Designing a minibinder for a TfoX N-terminal domain

A phenylalanine on a loop between two strands is the landmark of this site on the TfoX N-terminal domain-containing protein from Microbacterium. The nearby strands mix further aromatic side chains with lysines and arginines, and the binder facing them is a helical protein of 93 residues. Every structure and outcome here reflects a computational model's picture of the interface rather than a laboratory measurement.

Target: MAADRRIAEFIRDQLAELGDVQIKRLFSGWGLVLHGEFIGAVLGDEFYLKVDPYAFDRMSAEGGHAFSYTRKDGRLVTIDKWCSVPDAHLDNAASLTEYVRNMTGVL

Starting binder: QEEFDMDESEMEDAMMMFLQMVADYMEQMMEENGGEDDLEEMFREAMEDLKEGFGEDYERMFRRFMKNNRLRRIFEREFDRALNRVREEFRRR

Structure prediction before any mutation:
Amino acid sequence: MAADRRIAEFIRDQLAELGDVQIKRLFSGWGLVLHGEFIGAVLGDEFYLKVDPYAFDRMSAEGGHAFSYTRKDGRLVTIDKWCSVPDAHLDNAASLTEYVRNMTGVL
Amino acid sequence: QEEFDMDESEMEDAMMMFLQMVADYMEQMMEENGGEDDLEEMFREAMEDLKEGFGEDYERMFRRFMKNNRLRRIFEREFDRALNRVREEFRRR
């Protein structure tokens, strides 16, 4: 049902240098909020960032992918404004923090 | 229900974030298709699409949300805010 809170807590803790990153429950996962803004989400076991097309292209080139799901009628829906962070950045707080700053522009 | 022990503040936050995701999806759809005549209907269709992607547990939770009068009024308020965001973005084009 919901994404594991422990994954969201881990991501929040990795991003502590950004400030008071908060995790808040979504209906199907956990949202990350910084300075009152919904900047990303943990859905399933992946961390997605809210990004513009330039950041999407850069993240995709490194292995990120759009949030996607298949409708009951079989059509694939993708939402490019929500792109997953490649696993390589998740295990290093400095790397993840810099990645988030570069892709979203948060300070 | 055993898996949805959220207080009203958590429900409000969840709905606000969900509706922002709906608005993001609708803006993408508008960029691809240029739809502009009935933005509220398009927003509701985008919402139904995204709810389907979140699965049956979400739909059950949403129905519970809408049966509570206070939460329903919060939904209506946040729906209007999210829709107005999309309307403003459309005007800038």
């Amino acid at each position: 049902m919901a994404a594991d809170r422990r994954i969201a807590e881990f991501i929040r803790d990795q991003l502590a240098e950004l400030g008071d990153v908060q995790i808040k429950r979504l209906f199907s996962g956990w949202g990350l909020v910084l300075h009152g803004e919904f900047i990303g989400a943990v859905l399933g076991d992946e961390f997605y960032l809210k990004v513009d097309p330039y950041a999407f292209d850069r993240m995709s080139a490194e292995g990120g992918h759009a949030f996607s799901y298949t409708r009951k009628d079989g059509r694939l829906v993708t939402i490019d404004k929500w792109c997953s962070v490649p696993d390589a950045h998740l295990d290093n707080a400095a790397s993840l923090t810099e990645y988030v700053r570069n892709m979203t522009g948060v300070l | 229900q055993e898996e949805f022990d959220m207080d009203e503040s958590e429900m409000e936050d969840a709905m606000m974030m969900f509706l922002q995701m709906v608005a993001d999806y609708m803006e993408q759809m508008m960029e691809e298709n240029g739809g502009e005549d009935d933005l509220e209907e398009m927003f509701r269709e985008a919402m139904e699409d995204l709810k389907e992607g979140f699965g049956e547990d979400y739909e059950r939770m949403f129905r519970r949300f809408m049966k509570n009068n206070r939460l329903r009024r919060i939904f209506e308020r946040e729906f209007d805010r999210a829709l107005n965001r999309v309307r403003e973005e459309f005007r800038r084009r």

At the start, binder helix 1 runs from that phenylalanine, target F27, past F38 to W82, while helix 2 meets target Y69 and R71. Each candidate alters the binder and is compared with the parent sequence, the best design so far.

1. M17R replaces a helix 1 methionine that rests against target K24, L26 and F38. Predicted affinity falls. The arginine still reaches L26 and F38, but binder D13 loses its salt bridge to target K24. A positive charge probably sits poorly between hydrophobic residues and a lysine.

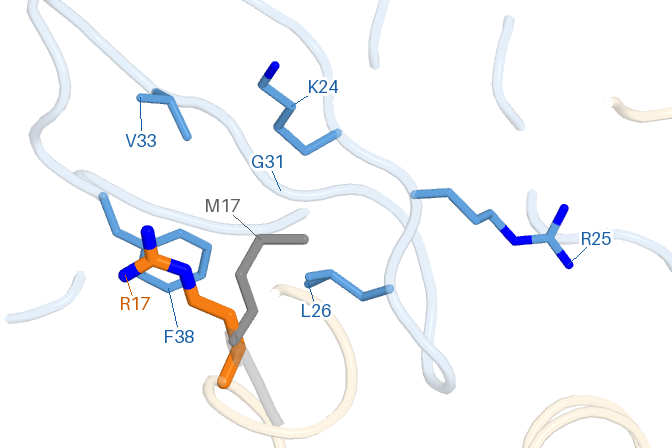
M17R is shown with target K24, L26 and F38, the old side chain in gray, the new in orange and target residues in blue. Dashes in these pictures mark polar contacts in a single prediction; a bond that most other predictions lack is treated as absent in the text.

2. M17L puts leucine against the same patch. Predicted binding is essentially unchanged, and the parent sequence stays. Leucine touches only target F38, while binder A14 gains a backbone hydrogen bond with target R25. Remaining nonpolar seems to matter more here than keeping every contact.

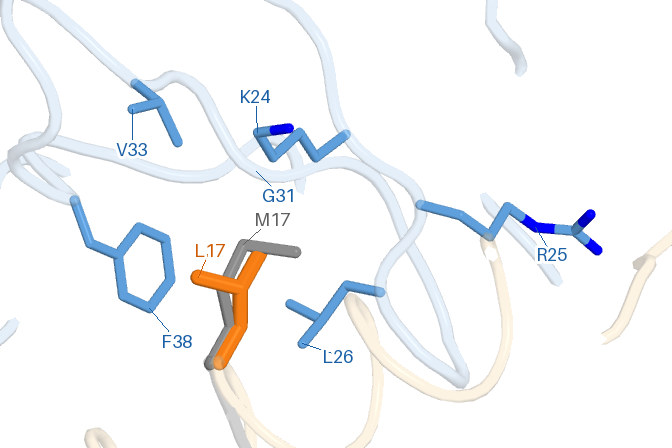
M17L is shown near target K24, L26 and F38.

3. D57I changes a helix 3 aspartate that only grazes target M1. The modelled interface is no better or worse, so the change is not kept. Isoleucine reaches target F27, but binder Q20 and M21 leave target F38, and the shifts may cancel.

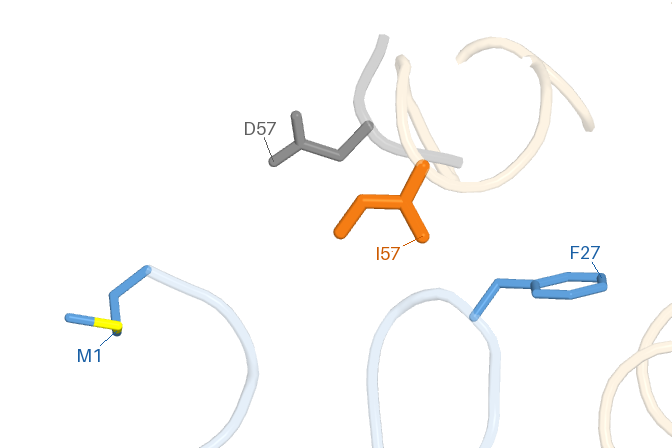
D57I is shown with target M1 and F27.

4. A14V enlarges a helix 1 alanine lying against target L26 and F27. This is expected to reduce affinity sharply. Valine touches the same residues, but binder M17 loses target K24, and Q20 and M21 lose target F38. A branched side chain may hold the helix too far from the target backbone.

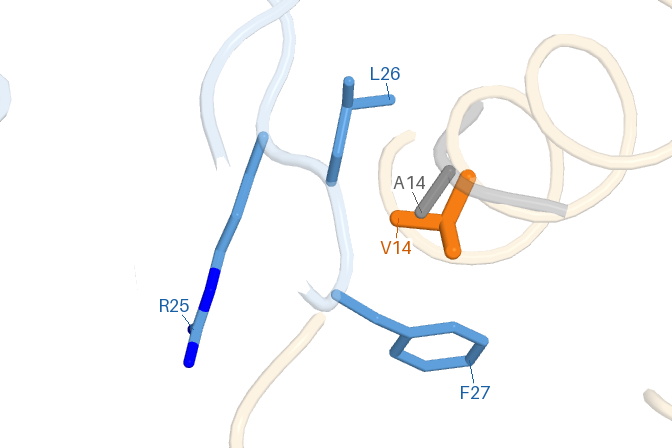
A14V is shown beside target R25, L26 and F27.

5. D24E lengthens a helix 1 aspartate that forms a salt bridge with target K50, leans on K81 and hydrogen-bonds to W82. Predicted binding is much weaker. Glutamate keeps all these interactions, and the loss of target F38 by binder M21 was tolerated in candidate 3, so the contacts do not explain the drop.

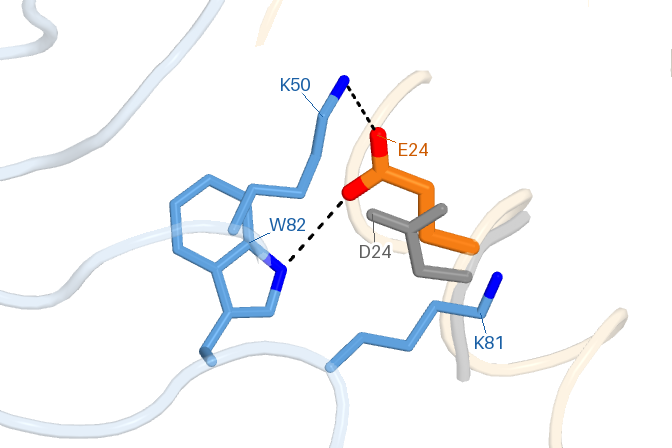
D24E is shown with target K50, K81 and W82.

6. D24A removes the carboxylate that engages target K50 and W82. The modelled interface deteriorates badly. Alanine retains only the contact with target K81, and losing both the salt bridge and the hydrogen bond is the likely cost.

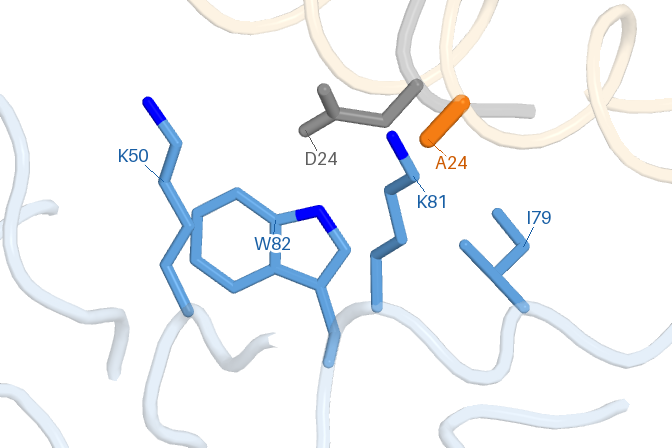
D24A is shown among target K50, I79, K81 and W82.

7. Y25L exchanges the helix 1 tyrosine lying over target V77 and I79 for leucine. Predicted affinity falls steeply. Leucine reaches I79 alone, and binder M17, Q20 and M21 rearrange, giving up contacts with target K24 and F38. The ring may help seat the helix in this parent sequence.

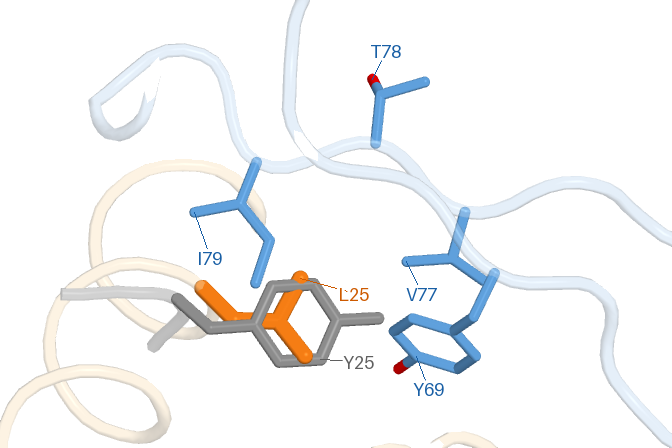
Y25L is shown near target V77 and I79.

8. M6E, D24L and Y25M together alter a loop residue touching target R25, the acid paired with target K50, and the tyrosine over target V77 and I79. Predicted binding is far weaker, with no reliable placement of the binder. Losing the acid is a plausible contributor, given D24A, but the effects cannot be separated.

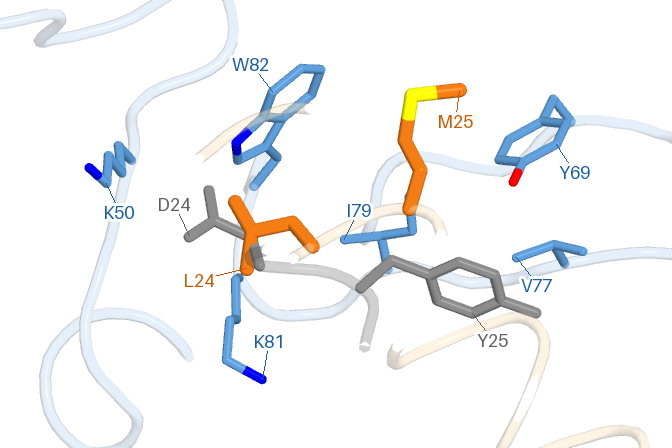
D24L and Y25M are shown with target K50, V77, I79, K81 and W82.

9. F4Y, A14R and F54A change residues that touch, respectively, target M1, the L26 and F27 pair, and S28. Predicted affinity drops heavily, and the binder finds no well-defined position. Crowding at position 14 would fit the valine result, though removing the ring at 54 could matter too.

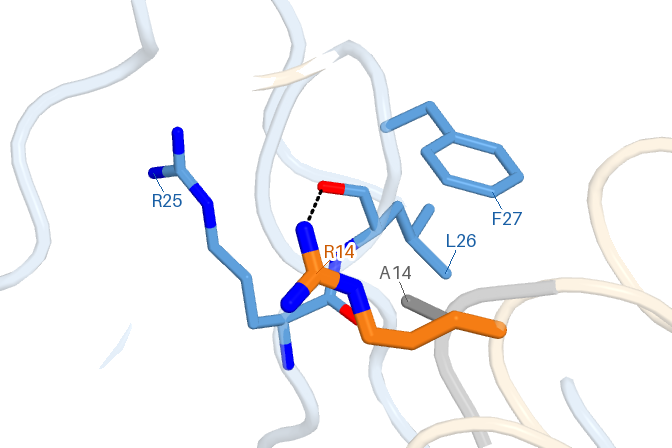
A14R is shown beside target R25, L26 and F27.

10. G53Y adds a side chain to a helix 2 glycine that scarcely reaches target Y69. The modelled interface improves, and this becomes the parent sequence. Tyrosine nestles against target L43, F67 and Y69 and hydrogen-bonds to the backbone of G44, while binder F54 gains target L43 and D49 gains V77. The ring appears to cover hydrophobic surface that glycine left vacant, and it may also steady the helix.

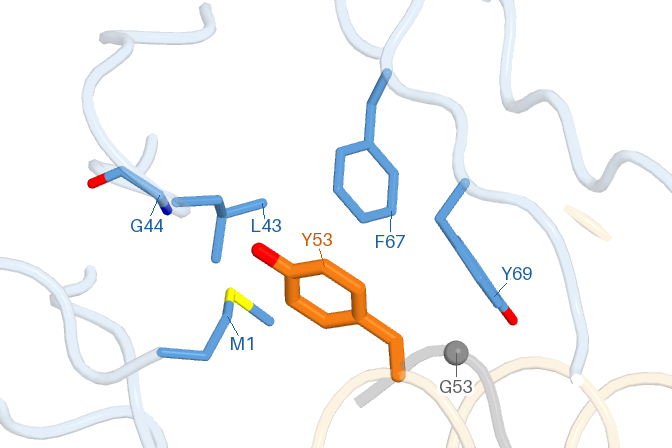
G53Y is shown with target L43, G44, F67 and Y69.

11. Y25T, L50F and Y58W replace the tyrosine over target V77 and I79, a leucine whose backbone hydrogen-bonds to target Y69, and a tyrosine against target F27. Predicted binding is weaker. Threonine keeps only I79, phenylalanine meets target F67, and tryptophan stays on F27. Binder E27 loses its salt bridge to target K81, and D49 its backbone hydrogen bond to Y69. These polar losses may contribute, but no single change can be blamed.

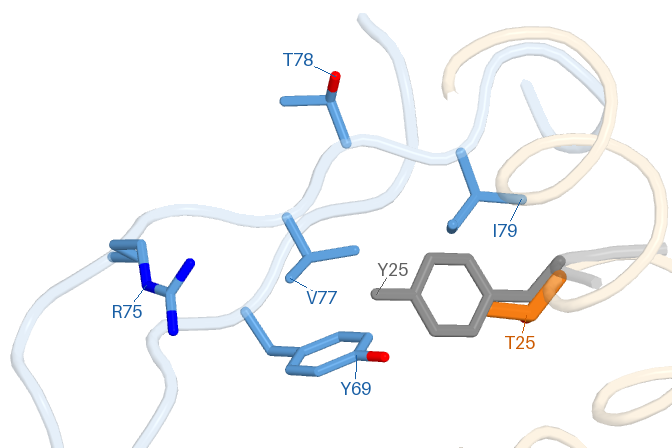
Y25T is shown near target V77, T78 and I79.

12. Y25L again removes the ring from target V77 and I79, now with binder Y53 present. Predicted affinity holds about level, and the parent sequence stands. Leucine once more touches only I79, but the earlier rearrangement along helix 1 does not recur. Added support from Y53 may make the ring at 25 less necessary.

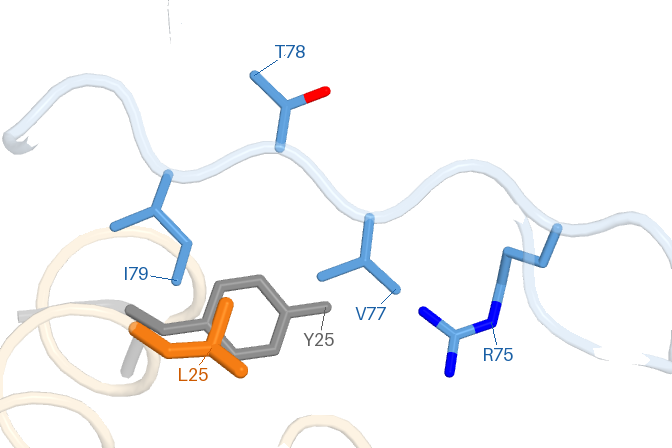
Y25L is shown with target R75, V77 and I79.

13. R85Y replaces a helix 4 arginine sitting close to the like charge of target K50. Little effect on affinity is expected, and the change is dropped. Tyrosine makes no lasting target contact, suggesting that any repulsion was minor.

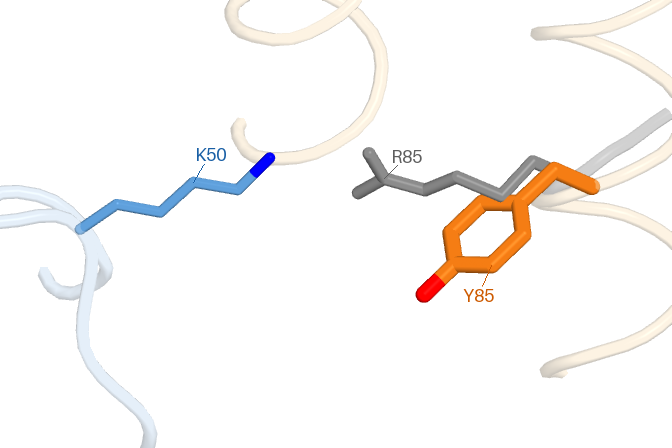
R85Y is shown with target K50.

14. E3D, D24E and R85K are conservative swaps at a loop residue without steady target contact, the acid engaging target K50, K81 and W82, and the arginine near K50. Predicted binding stays about the same, and none is retained. Glutamate preserves the salt bridge and hydrogen bond, while binder D3 and K85 hold no target contact. The contrast with candidate 5 could come from Y53 or from the accompanying changes.

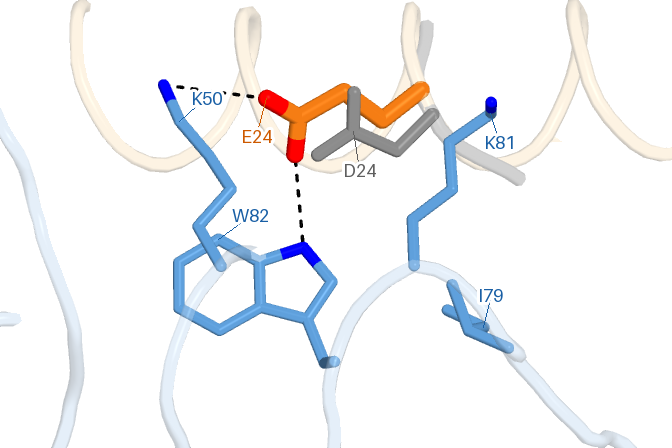
D24E is shown among target K50, I79, K81 and W82.

15. A14S, M17L and D57K alter the alanine and aspartate now touching target F27 and the methionine on target K24, L26 and F38. Predicted affinity rises, and all three enter the parent sequence. Serine hydrogen-bonds to the backbone of target R25 and F27, and its own backbone bonds with that of R25. Leucine keeps the methionine's partners, and lysine lies on target F27 and S28 despite the nearby charge of R25. Binder E10 gains a salt bridge to target R25, while D13 loses its bridge to K24. A small hydroxyl suits exposed backbone, making serine an attractive explanation, but it is not tested alone.

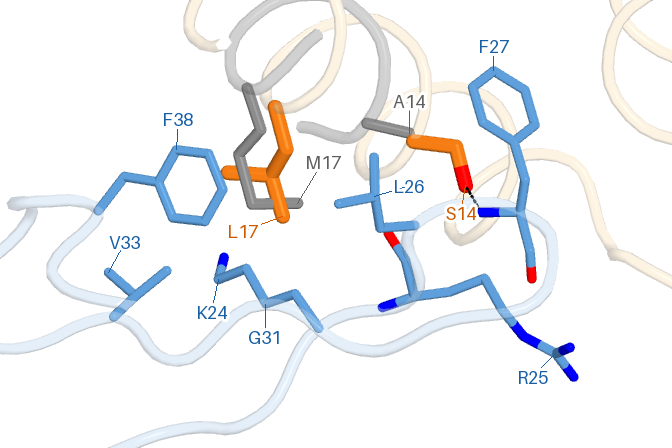
M17L and A14S are shown with target K24, R25, L26, F27 and F38.

16. D7T, M61F and N84D change a helix 3 methionine on target F27 and two residues without steady target contact. The modelled interface is about as good as before, so the parent sequence remains. Phenylalanine also touches F27. Binder D13 regains its salt bridge to target K24 as E10 loses its bridge to R25, perhaps an even trade.

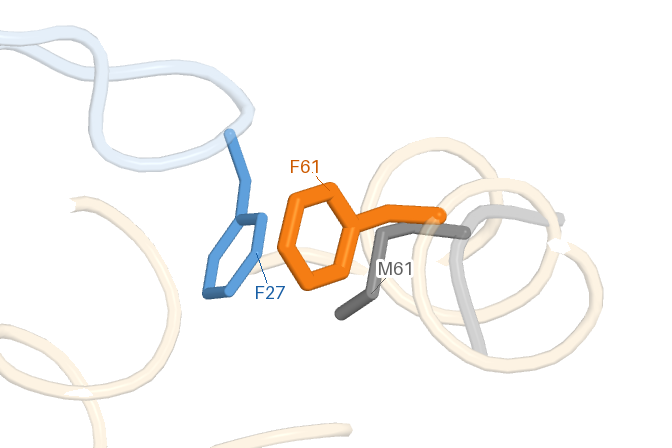
M61F is shown beside target F27.

17. Q1G, M29R and R64V affect the binder's N terminus, helix 1 and helix 3, at positions with no steady target contact. Predicted binding is stronger, and all three are carried forward. The new residues also stay clear of the target. Target K81 exchanges a salt bridge with binder E31 for one with E27, but the contacts do not account for the gain, which may be indirect.

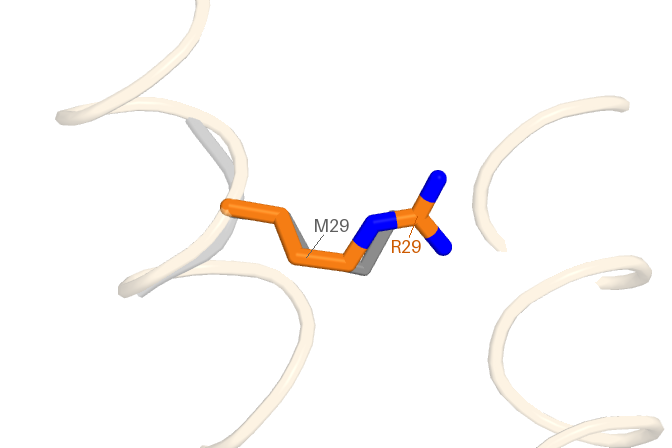
M29R is shown with no target residue near enough to draw.

18. F18K substitutes lysine for a helix 1 phenylalanine resting on target F27. The modelled interface deteriorates severely. Lysine only brushes target F27 and S28, binder S14 loses its backbone-to-backbone bond with target R25, and binder F54 leaves target L26. The ring probably holds together a hydrophobic cluster that a charged side chain cannot support.

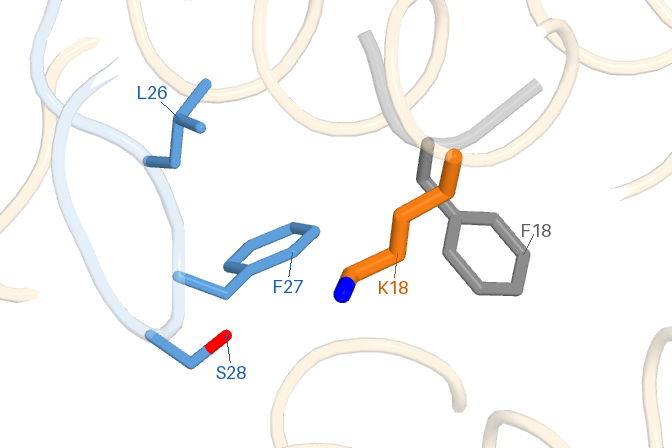
F18K is shown with target L26, F27 and S28.

19. Y25F, E52N and R85W alter the tyrosine over target V77 and I79, a glutamate that contacts target Y69 and K72 and pairs with R71, and the arginine near target K50 and K81. The combination is expected to reduce affinity greatly. Phenylalanine lies against target F67, Y69 and I79, asparagine hardly reaches K72, and tryptophan makes no steady contact. Salt bridges vanish from position 52 to target R71 and from binder D49 to target R75. Since positions 25 and 85 have tolerated other changes, E52N is the leading suspect, though it is not isolated.

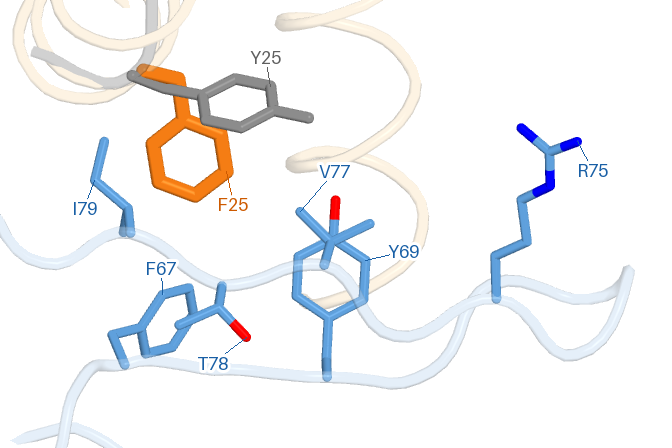
Y25F is shown among target F67, Y69, V77 and I79.

The best design is candidate 17, which carries Q1G, A14S, M17L, M29R, G53Y, D57K and R64V. Its interface is modelled with confidence, and its predicted binding is far stronger than that of the starting binder.

Final binder: GEEFDMDESEMEDSMMLFLQMVADYMEQRMEENGGEDDLEEMFREAMEDLKEYFGEKYERMFRVFMKNNRLRRIFEREFDRALNRVREEFRRR

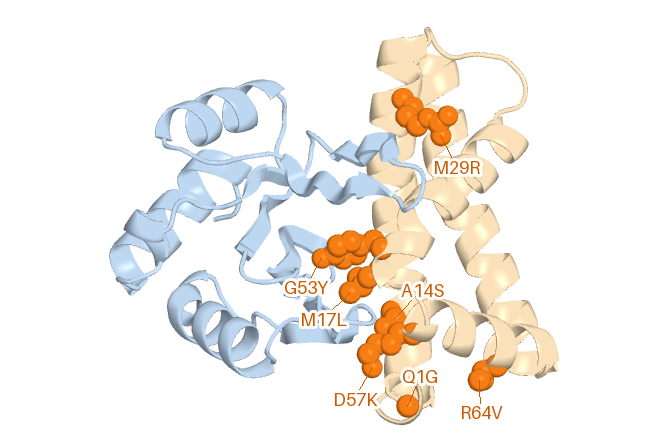
The final complex shows the target in pale blue, the binder in pale orange and side chains that differ from the start as orange spheres.

The predictions favor a binder that surrounds target F27 with nonpolar side chains, notably F18, with support from Y58 and M61. Position 14 does best small, with serine able to bond to the target backbone, and position 17 suits leucine or methionine against target L26 and F38. Tyrosine at 53, covering target L43, F67 and Y69, provides the only predicted gain traceable to a single change. Position 25 favors a sizeable hydrophobic residue over target I79, with tyrosine the safer choice.

Around these patches, the models favor acids facing the target's positive charges: aspartate at 24 for target K50, K81 and W82, and, on less direct evidence, D49 and E52 for target R71 and R75. They argue against bulk at 14, positive charge at 17 or 18, and removing the carboxylate at 24. Glutamate at 24 and leucine at 25 are tolerated in only some backgrounds, so each needs reassessing whenever the rest of the binder changes.